Student: The target is the MOSC domain-containing protein from Actinomycetes, and the binder is a nanobody. Residues are numbered sequentially along each chain, not by an antibody scheme.
Target sequence: MVDLPHEHRVEIAFLVASPVHRLEGRPSDGPRDEPGEPPSRVSVRVRAGLGIVGDRYFGQRAHRTAAVTVMAVESVERVARELGVEAGLDPVDTRRNVLLRGADVDRLRGMRFSIDSGHGPVEFQGHRPANPCAWMDVMLAPGAFRALRGRGGVRCEPLGDGILTVGPAVLRTERPLGDEDGDGARLF
Starting nanobody: QVQLQESGGGLVQPGGSLRLSCTASESLLRVFAMGWYRQISGKERELVARIVIALGTTDYSDSVKGRFTITRDNTKNTVYLQMNSLKRGDTAVYYCNAKRKRSRRGEDIWGQGTQVTVSS

This is the structural model for those sequences.
């Protein structure tokens, strides 16, 4: 049993998987067309060492430690406020795989964690930051690239097989995330 | 559904100027790029000018470089095409085009077209 003693109640707000590298090449050339199926999924299957089935990075050896990206929805909401975007921004446009609400996701760097969305825990190793790039300006809003600095999410390696499903979930971590879950006074 | 409202076409003498406008019915934050295509009688529709909304970068066909300028006003959800030093070969129907950030193949948005005629 992996010892992940720190529990956080979270929500998987979005799951994103797409077989197409839409944000490839120069940002000025634009994203590739969407495939026939929408990238936002209700449920995804995770395979240890490989990533999310049906995602563009699945089974890509060079991307093993970045096969799954996890990001806080709050980071996108903060960018919308900082940039004055009244209608809000769509977290799906970040192309991060797992968009969580309710935890300081950027602290998962270098940390072992699991997410249980009702089908048992799926374990991950957090690695390096998923740094924003100029595509964020194109896909979110002008200024989003800079505004997401330090808040772009985490590149993760799945260590177990399982299913993630949109909705309530339990995040378990090997170390505390600092600001306790449920203390709504802190905005990330 | 996003709609494009065009204006500014008409008749002008060679060497003259016209300014085309295209206003989108939704925020330009949902739009990757806007621009103008034209269809010269008997030919296929061709790109004239394009602006990437978020970046402000522009592309022009070789035949209009230095004479046409595309700009945007995000507060009005509008792009403009300033056409200077017009030539008879610029006579065409000009179509505004928009590509949304989440588009599928064939899902570009087109205006109805506006006639530009360069004639003495």
């Amino acid at each position: 049993m992996v010892d992940l003693p720190h529990e956080h109640r979270v929500e998987i707000a979005f799951l994103v998987a797409s077989p197409v590298h839409r944000l490839e090449g120069r940002p000025s050339d634009g994203p590739r067309d969407e495939p026939g199926e929408p990238p936002s999924r209700v449920s995804v299957r995770v395979r240890a060492g490989l990533g999310i089935v049906g995602d563009r990075y699945f089974g890509q050896r060079a991307h093993r430690t970045a096969a799954v990206t996890v990001m806080a929805v709050e980071s996108v909401e903060r960018v919308a406020r900082e940039l004055g975007v009244e209608a809000g921004l769509d977290p799906v446009d970040t192309r991060r795989n797992v968009l969580l609400r309710g935890a300081d996701v950027d602290r998962l760097r270098g940390m072992r964690f699991s997410i249980d969305s009702g089908h048992g825990p799926v374990e991950f190793q957090g690695h390096r930051p998923a740094n924003p790039c100029a595509w964020m300006d194109v896909m979110l809003a002008p200024g989003a690239f800079r505004a997401l600095r330090g808040r772009g999410g985490v590149r993760c390696e799945p260590l177990g097989d399982g299913i993630l499903t949109v909705g309530p979930a339990v995040l378990r971590t090997e170390r505390p995330l600092g600001d306790e879950d449920g203390d709504g006074a802190r905005l990330f | 559904q996003v709609q494009l409202q065009e204006s500014g076409g008409g008749l002008v003498q060679p060497g003259g100027s016209l300014r085309l406008s295209c206003t989108a019915s939704e925020s330009l934050l949902r739009v990757f790029a806007m621009g103008w295509y034209r269809q010269i009688s008997g030919k296929e529709r061709e790109l004239v000018a394009r602006i990437v909304i978020a970046l402000g970068t522009t592309d022009y066909s070789d035949s209009v470089k230095g004479r046409f300028t595309i700009t945007r006003d995000n507060t009005k959800n509008t792009v403009y095409l300033q056409m200077n030093s017009l030539k008879r070969g610029d006579t065409a129907v000009y179509y505004c085009n928009a590509k949304r950030k989440r588009s599928r193949r064939g899902e570009d948005i087109w205006g109805q077209g506006t006639q530009v005629t360069v004639s003495s």
Every structure and every outcome here comes from a structure prediction model's own judgement of the interface, with nothing measured in a lab. Trial 1 is R104Y, in the nanobody's CDR3. The arginine only grazes the target's D33, E34, P35 and G36. What does tyrosine do?

Tutor: The predicted effect is neutral, so the template stays as it is. The model doesn't settle on a placement for Y104 against the target. As R104 has only loose contacts here, there is probably little to lose by replacing it.

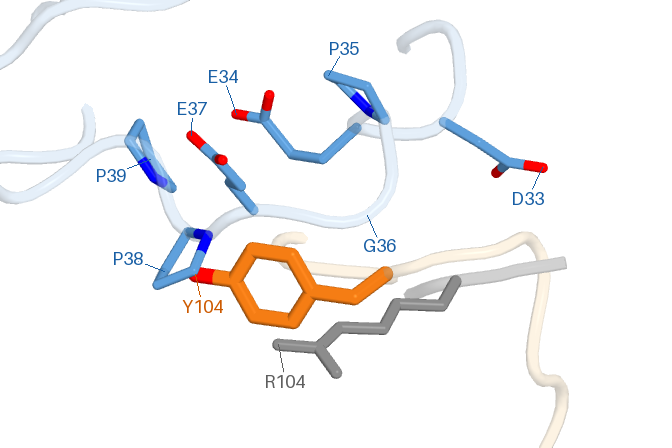
Close-up of R104Y, with the old side chain in gray, the new one in orange and the target's D33, E34, P35, G36, E37, P38 and P39 in blue. In every panel, a dashed line is a polar contact in that particular model; the text follows the consensus of the predictions, so the two can differ.

Student: Trial 2 makes two replacements, A54L in CDR2 and R102H in CDR3. The binder's A54 lies loosely near the target's D137, V138 and P142. Its R102 forms salt bridges with the target's D90 and D93 and rests against D90 and V92.

Tutor: Together, their predicted effect is negative, and neither is kept. Neither L54 nor H102 finds a settled place. Losing arginine's salt bridges is a likely cost, but the pair can't tell us how the damage divides.

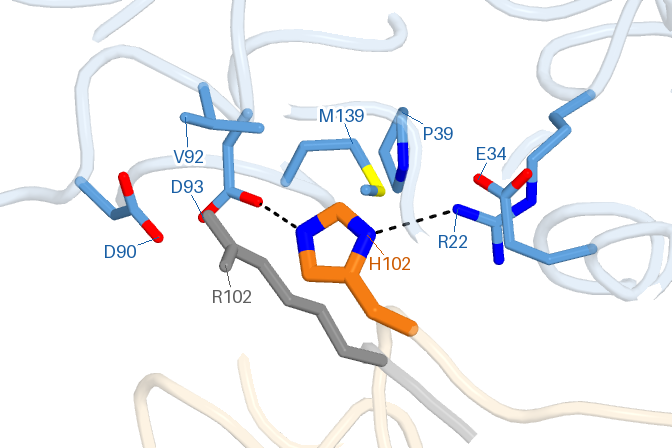
Close-up of R102H, with the target's R22, E34, P39, D90, V92, D93 and M139.

Student: Trial 3 returns to position 104 with R104V, a small nonpolar side chain in place of that loosely placed arginine.

Tutor: Again the predicted effect is neutral, and the template doesn't change. V104 rests on the target's G36, and the binder's neighbouring R105 gains a backbone pairing with E34. Against that, the binder's L29 loses contact with A141 and its K101 with V138. These gains and losses may roughly cancel.

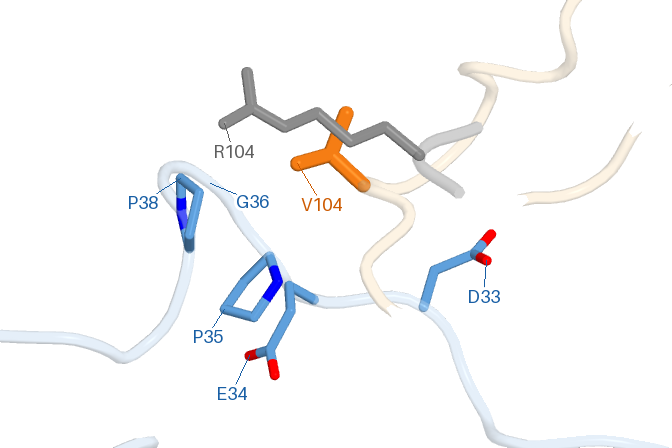
Close-up of R104V, with the target's D33, E34, P35, G36 and P38.

Student: Trial 4 is K101L, also in CDR3. The lysine's side chain hydrogen-bonds to the backbone of the target's V138, M139 and L140 and lies along V138 and M139. Its own backbone bonds to R22.

Tutor: The predicted effect is positive, so L101 joins the template. L101 sits against the target's P31 and V138. Elsewhere, the binder's R30 gains a salt bridge with D93 and a bond to the backbone of M139, while K99 loses its salt bridge with D33 and R102 its one with D90. A plausible reason is that leucine suits this nonpolar patch better than a charged lysine, which pays a price for leaving water.

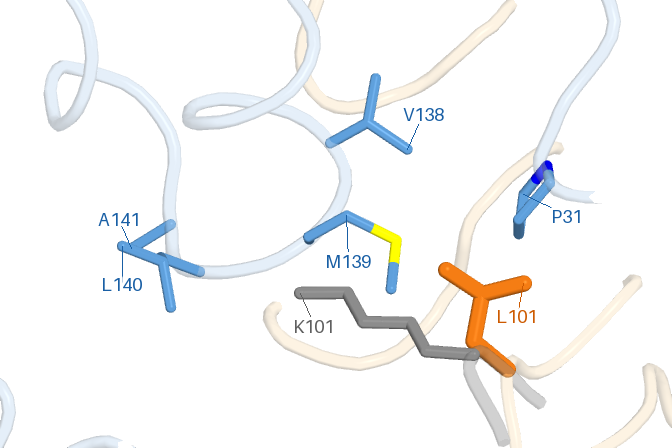
Close-up of K101L, with the target's P31, V138, M139, L140 and A141.

Student: Trial 5 is R104Q on this new template. R104 is now better engaged: its side chain bonds to the backbone of the target's E34 and G36 and touches E34 and P38, while its backbone bonds to R22 and E34.

Tutor: The predicted effect is positive, and Q104 is carried forward. Glutamine keeps all those contacts, adds a side-chain bond to the backbone of E37 and reaches P39. Its uncharged, polar side chain probably suits a stretch that offers so much exposed backbone.

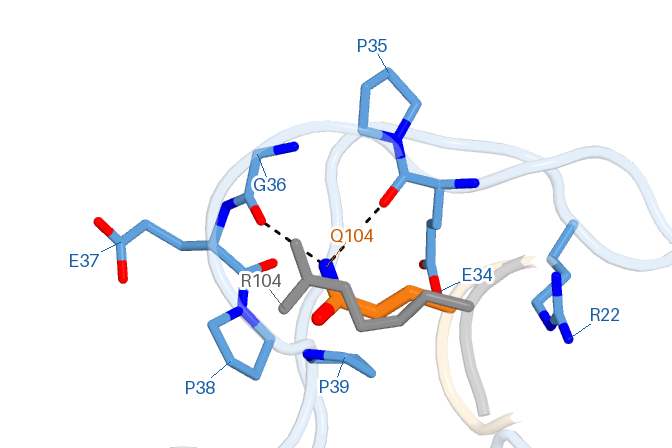
Close-up of R104Q, with the target's R22, E34, P35, G36, E37, P38 and P39.

Student: Trial 6 is L55I in CDR2. L55 nestles against the target's P27, S28 and V138. Isoleucine is just as greasy and the same size.

Tutor: Even so, the predicted effect is strongly negative, and L55 stays. I55 has no settled placement. Since size and polarity hardly change, the likely culprit is shape: isoleucine branches closer to the backbone.

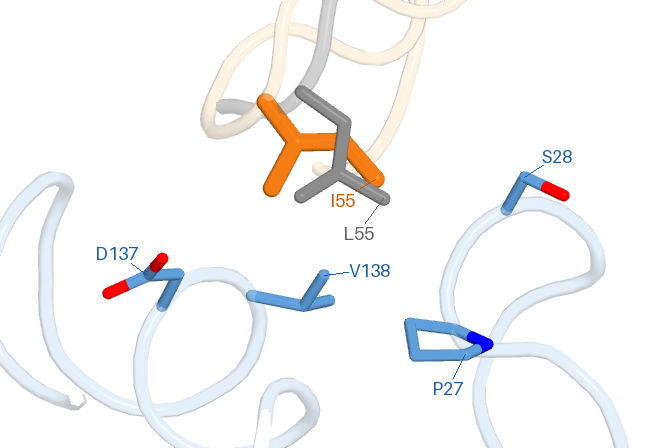
Close-up of L55I, with the target's P27, S28, D137 and V138.

Student: Trial 7 is Q104L. It swaps the glutamine, with its side-chain bonds to the backbone of E34, G36 and E37, for a nonpolar residue of similar size.

Tutor: The predicted effect is strongly negative, so Q104 remains. L104 keeps only the backbone pairing with the target's E34, and the binder's R105 loses its contact with D33. Leucine's side chain can't hydrogen-bond, which probably explains much of the loss.

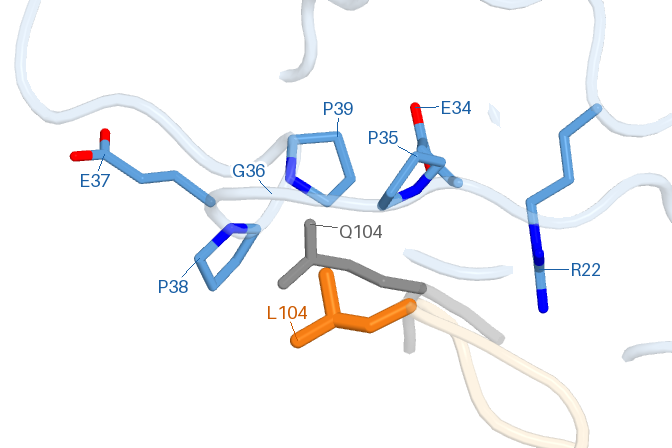
Close-up of Q104L, with the target's R22, E34, P35, G36, E37, P38 and P39.

Student: Trial 8 is A54Y in CDR2. The small alanine rests against the target's D137.

Tutor: This one has a strongly negative predicted effect, and A54 is kept. The model finds no reliable position for Y54. The space beside D137 may simply be too tight for a large aromatic ring.

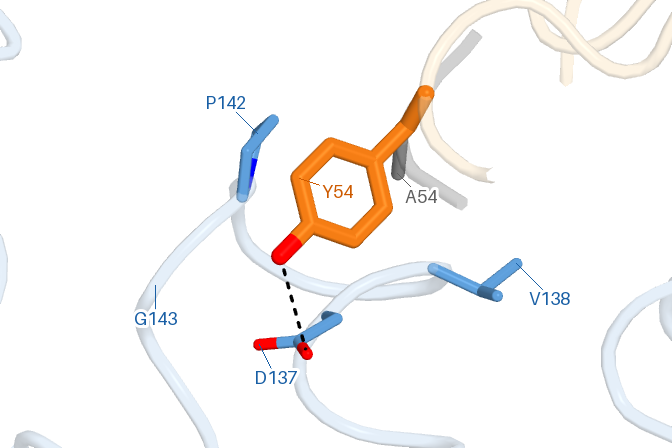
Close-up of A54Y, with the target's D137, V138, P142 and G143.

Student: Trial 9 is S103E in CDR3. S103 has only light contact with the target's R22, E34 and P39.

Tutor: The predicted effect is negative, and the serine stays. E103 does rest on P39, so contact alone doesn't rescue it. One possible reason is that a new negative charge sits poorly near the target's acidic E34, though R22 is also close, so this is tentative.

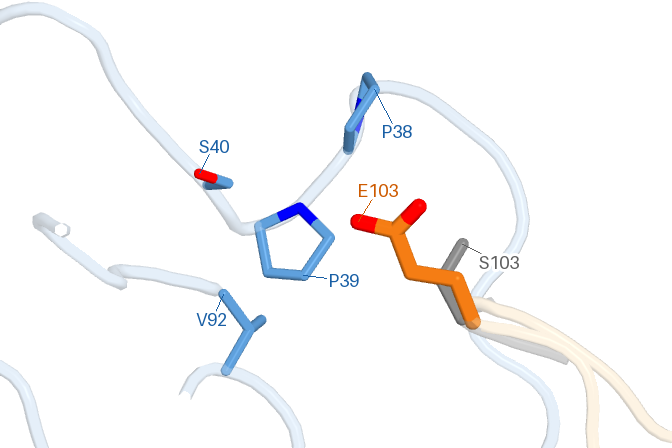
Close-up of S103E, with the target's P38, P39, S40 and V92.

Student: Trial 10 pairs F32T in CDR1 with Q104P in CDR3. F32 lies against the target's S28, D29, G30 and V138, and Q104 holds its network of bonds along E34, G36 and E37.

Tutor: The pair's predicted effect is strongly negative, and the template is unchanged. Neither new residue settles. Threonine is much smaller than phenylalanine, and proline's side chain can't hydrogen-bond, so both could plausibly hurt, but the trial doesn't separate them.

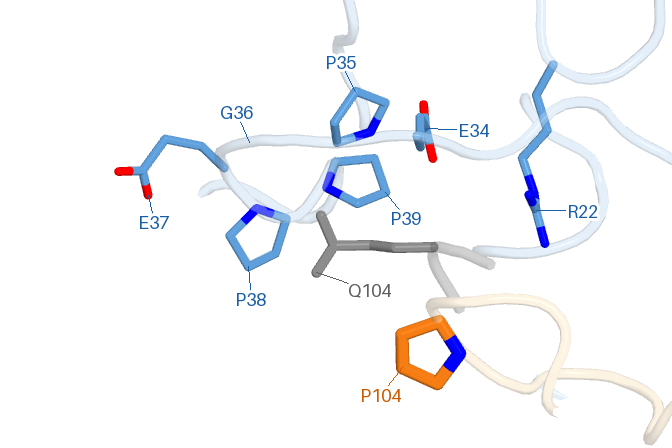
Close-up of Q104P, laid onto the earlier design's pose, with the target's R22, E34, P35, G36, E37, P38 and P39.

Student: Trial 11 combines L101W and Q104Y, both in CDR3. L101 touches the target's P31, V138 and M139, and Q104 keeps its usual bonds.

Tutor: The predicted effect is strongly negative, so L101 and Q104 both stay. W101 now meets G30 and P31 but leaves V138 and M139. Y104 keeps its backbone bonds to R22 and E34 but loses the side-chain bonds to the target's backbone. Either change might be to blame.

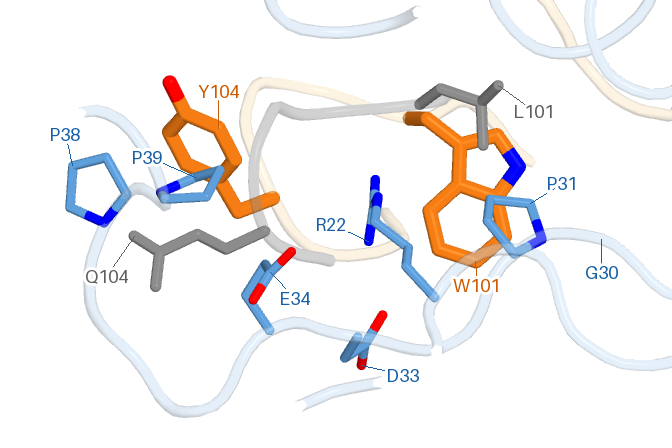
Close-up of L101W and Q104Y, with the target's R22, G30, P31, D33, E34, P38 and P39.

Student: Trial 12 also has two replacements, R50Y in CDR2 and R102W in CDR3. R50's side chain bonds to the backbone of the target's S28. R102 now touches the target only through its backbone, at R22.

Tutor: A strongly negative predicted effect, and neither is adopted. Both new aromatics lack a settled placement. Losing the bond from R50 is a likely part of the cost, but the share belonging to R102W is unknown.

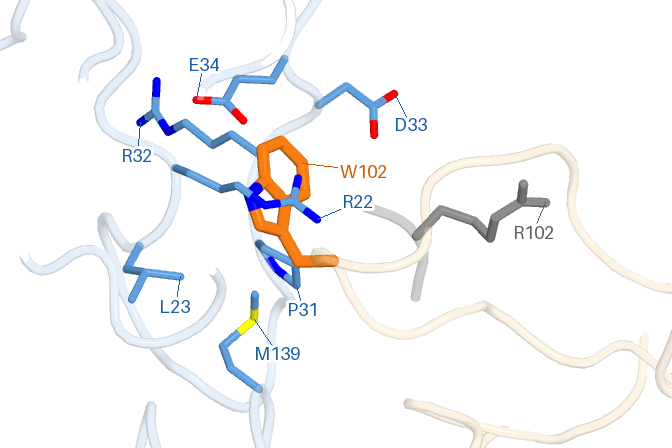
Close-up of R102W, laid onto the earlier design's pose, with the target's R22, L23, P31, R32, D33, E34 and M139.

Student: Trial 13 tries Q104Y by itself, against the same glutamine and its bonds to E34, G36 and E37.

Tutor: The predicted effect is negative, though less severely than when L101W came along, which hints that the tryptophan adds harm. Q104 stays. Y104 keeps the backbone pairing with E34 and touches E34, E37 and P38, but its side chain makes none of glutamine's bonds to the target's backbone, the likely reason for the loss.

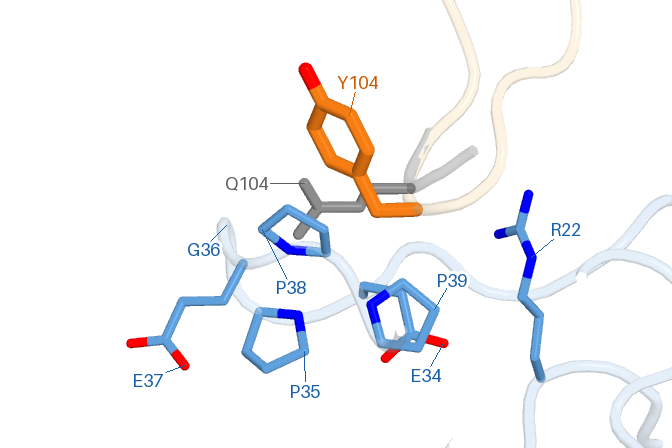
Close-up of Q104Y, with the target's R22, E34, P35, G36, E37, P38 and P39.

Student: Trial 14 joins R102L and G106S, both in CDR3. R102 and G106 each reach the target through a backbone bond, to R22 and D33 respectively.

Tutor: Here the predicted effect is positive, and both enter the template. L102 keeps the bond to R22, while S106 is only loosely near D33. The binder's S103 gains a backbone bond to R95, and Q104 loses its backbone bond to R22. Those contacts don't clearly explain the gain, and it can't be assigned to either replacement.

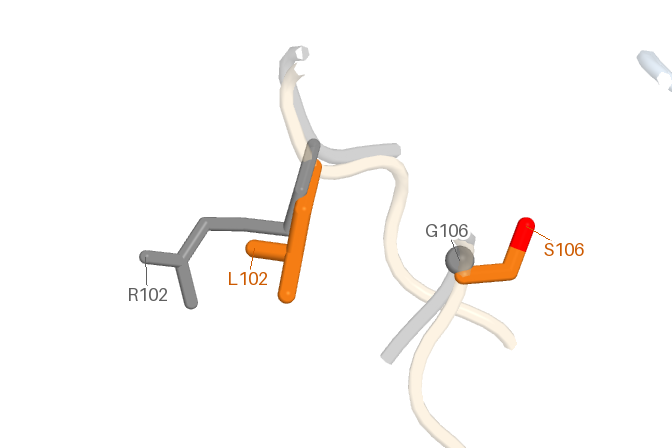
Close-up of R102L and G106S, where no target residue is close enough to be drawn.

Student: Trial 15 is R30V in CDR1. R30 forms a salt bridge with the target's D93 and bonds to the backbone of M139.

Tutor: The predicted effect is negative, and R30 stays. V30 has no steady contact with the target. The binder's L29 and A54 pick up P142, but L29 gives up A141. Valine carries no charge to pair with D93, which probably outweighs the new nonpolar contacts.

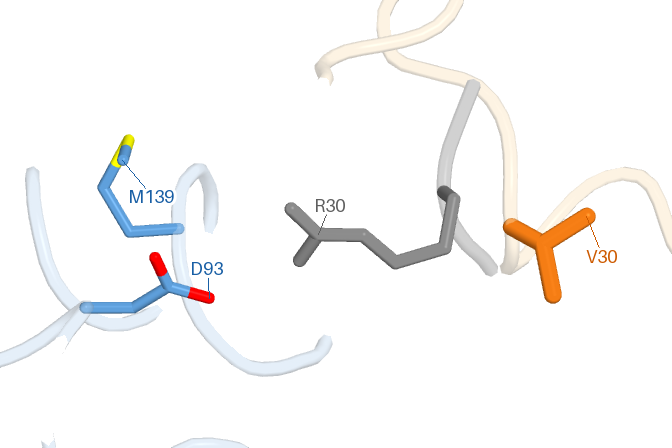
Close-up of R30V, with the target's D93 and M139.

Student: Trial 16 is A54L, this time without a partner. A54 still rests against the target's D137.

Tutor: The predicted effect is strongly negative, and alanine is kept. L54 touches both D137 and P142, yet the binder's L29 loses A141. As with tyrosine, the extra bulk probably disturbs a close fit.

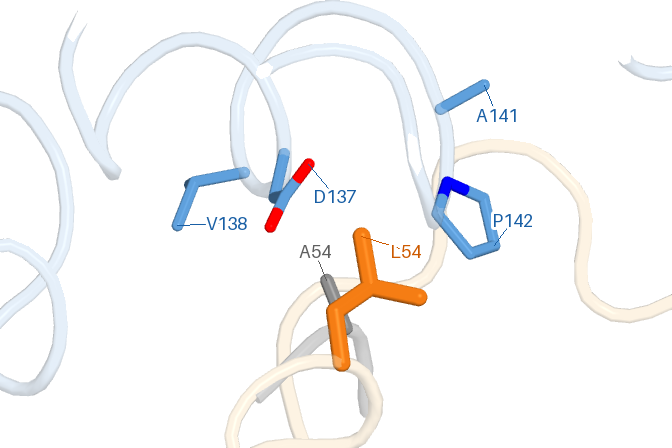
Close-up of A54L, with the target's D137, V138, A141 and P142.

Student: Which design is best overall, then?

Tutor: The one from trial 14, carrying K101L, R104Q, R102L and G106S. Relative to the start, its predicted effect is strongly positive.
Best design: QVQLQESGGGLVQPGGSLRLSCTASESLLRVFAMGWYRQISGKERELVARIVIALGTTDYSDSVKGRFTITRDNTKNTVYLQMNSLKRGDTAVYYCNAKRLLSQRSEDIWGQGTQVTVSS

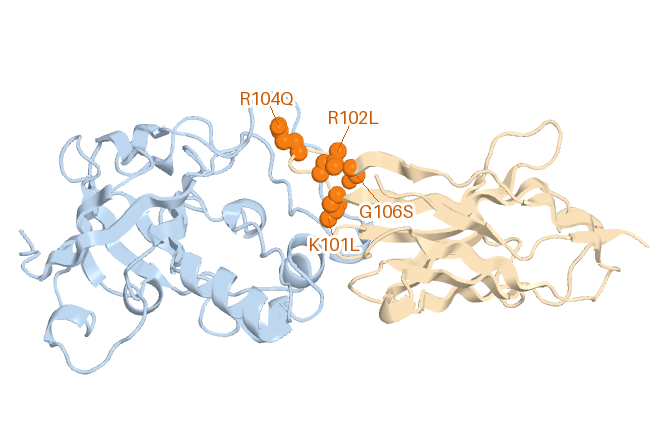
The whole final complex, with the target in pale blue, the binder in pale orange and the side chains that differ from the start as orange spheres.

Student: What does this target want from a binder?

Tutor: The predictions favor a nonpolar core with polar contacts around it. In CDR2, keep leucine at 55, against the target's P27, S28 and V138; even isoleucine fails there. Keep 54 small, since leucine and tyrosine both do badly beside D137. In CDR3, leucine at 101 suits P31 and V138 better than lysine, and tryptophan looks unpromising, though it was only tried alongside Q104Y.

Position 104 wants glutamine, whose side chain bonds to the backbone of E34, G36 and E37. Once it is there, leucine and tyrosine both cost, and proline did badly in a pair. In CDR1, arginine at 30 answers the acidic D93. F32 and R50 also appear worth keeping, for their contacts around S28, but each was changed only together with another residue.

Avoid glutamate at 103. Leucine at 102 and serine at 106 are favored as a pair, with their separate merits unknown. Above all, more contact isn't automatically better: L54 and E103 both gained some and were still predicted to be worse.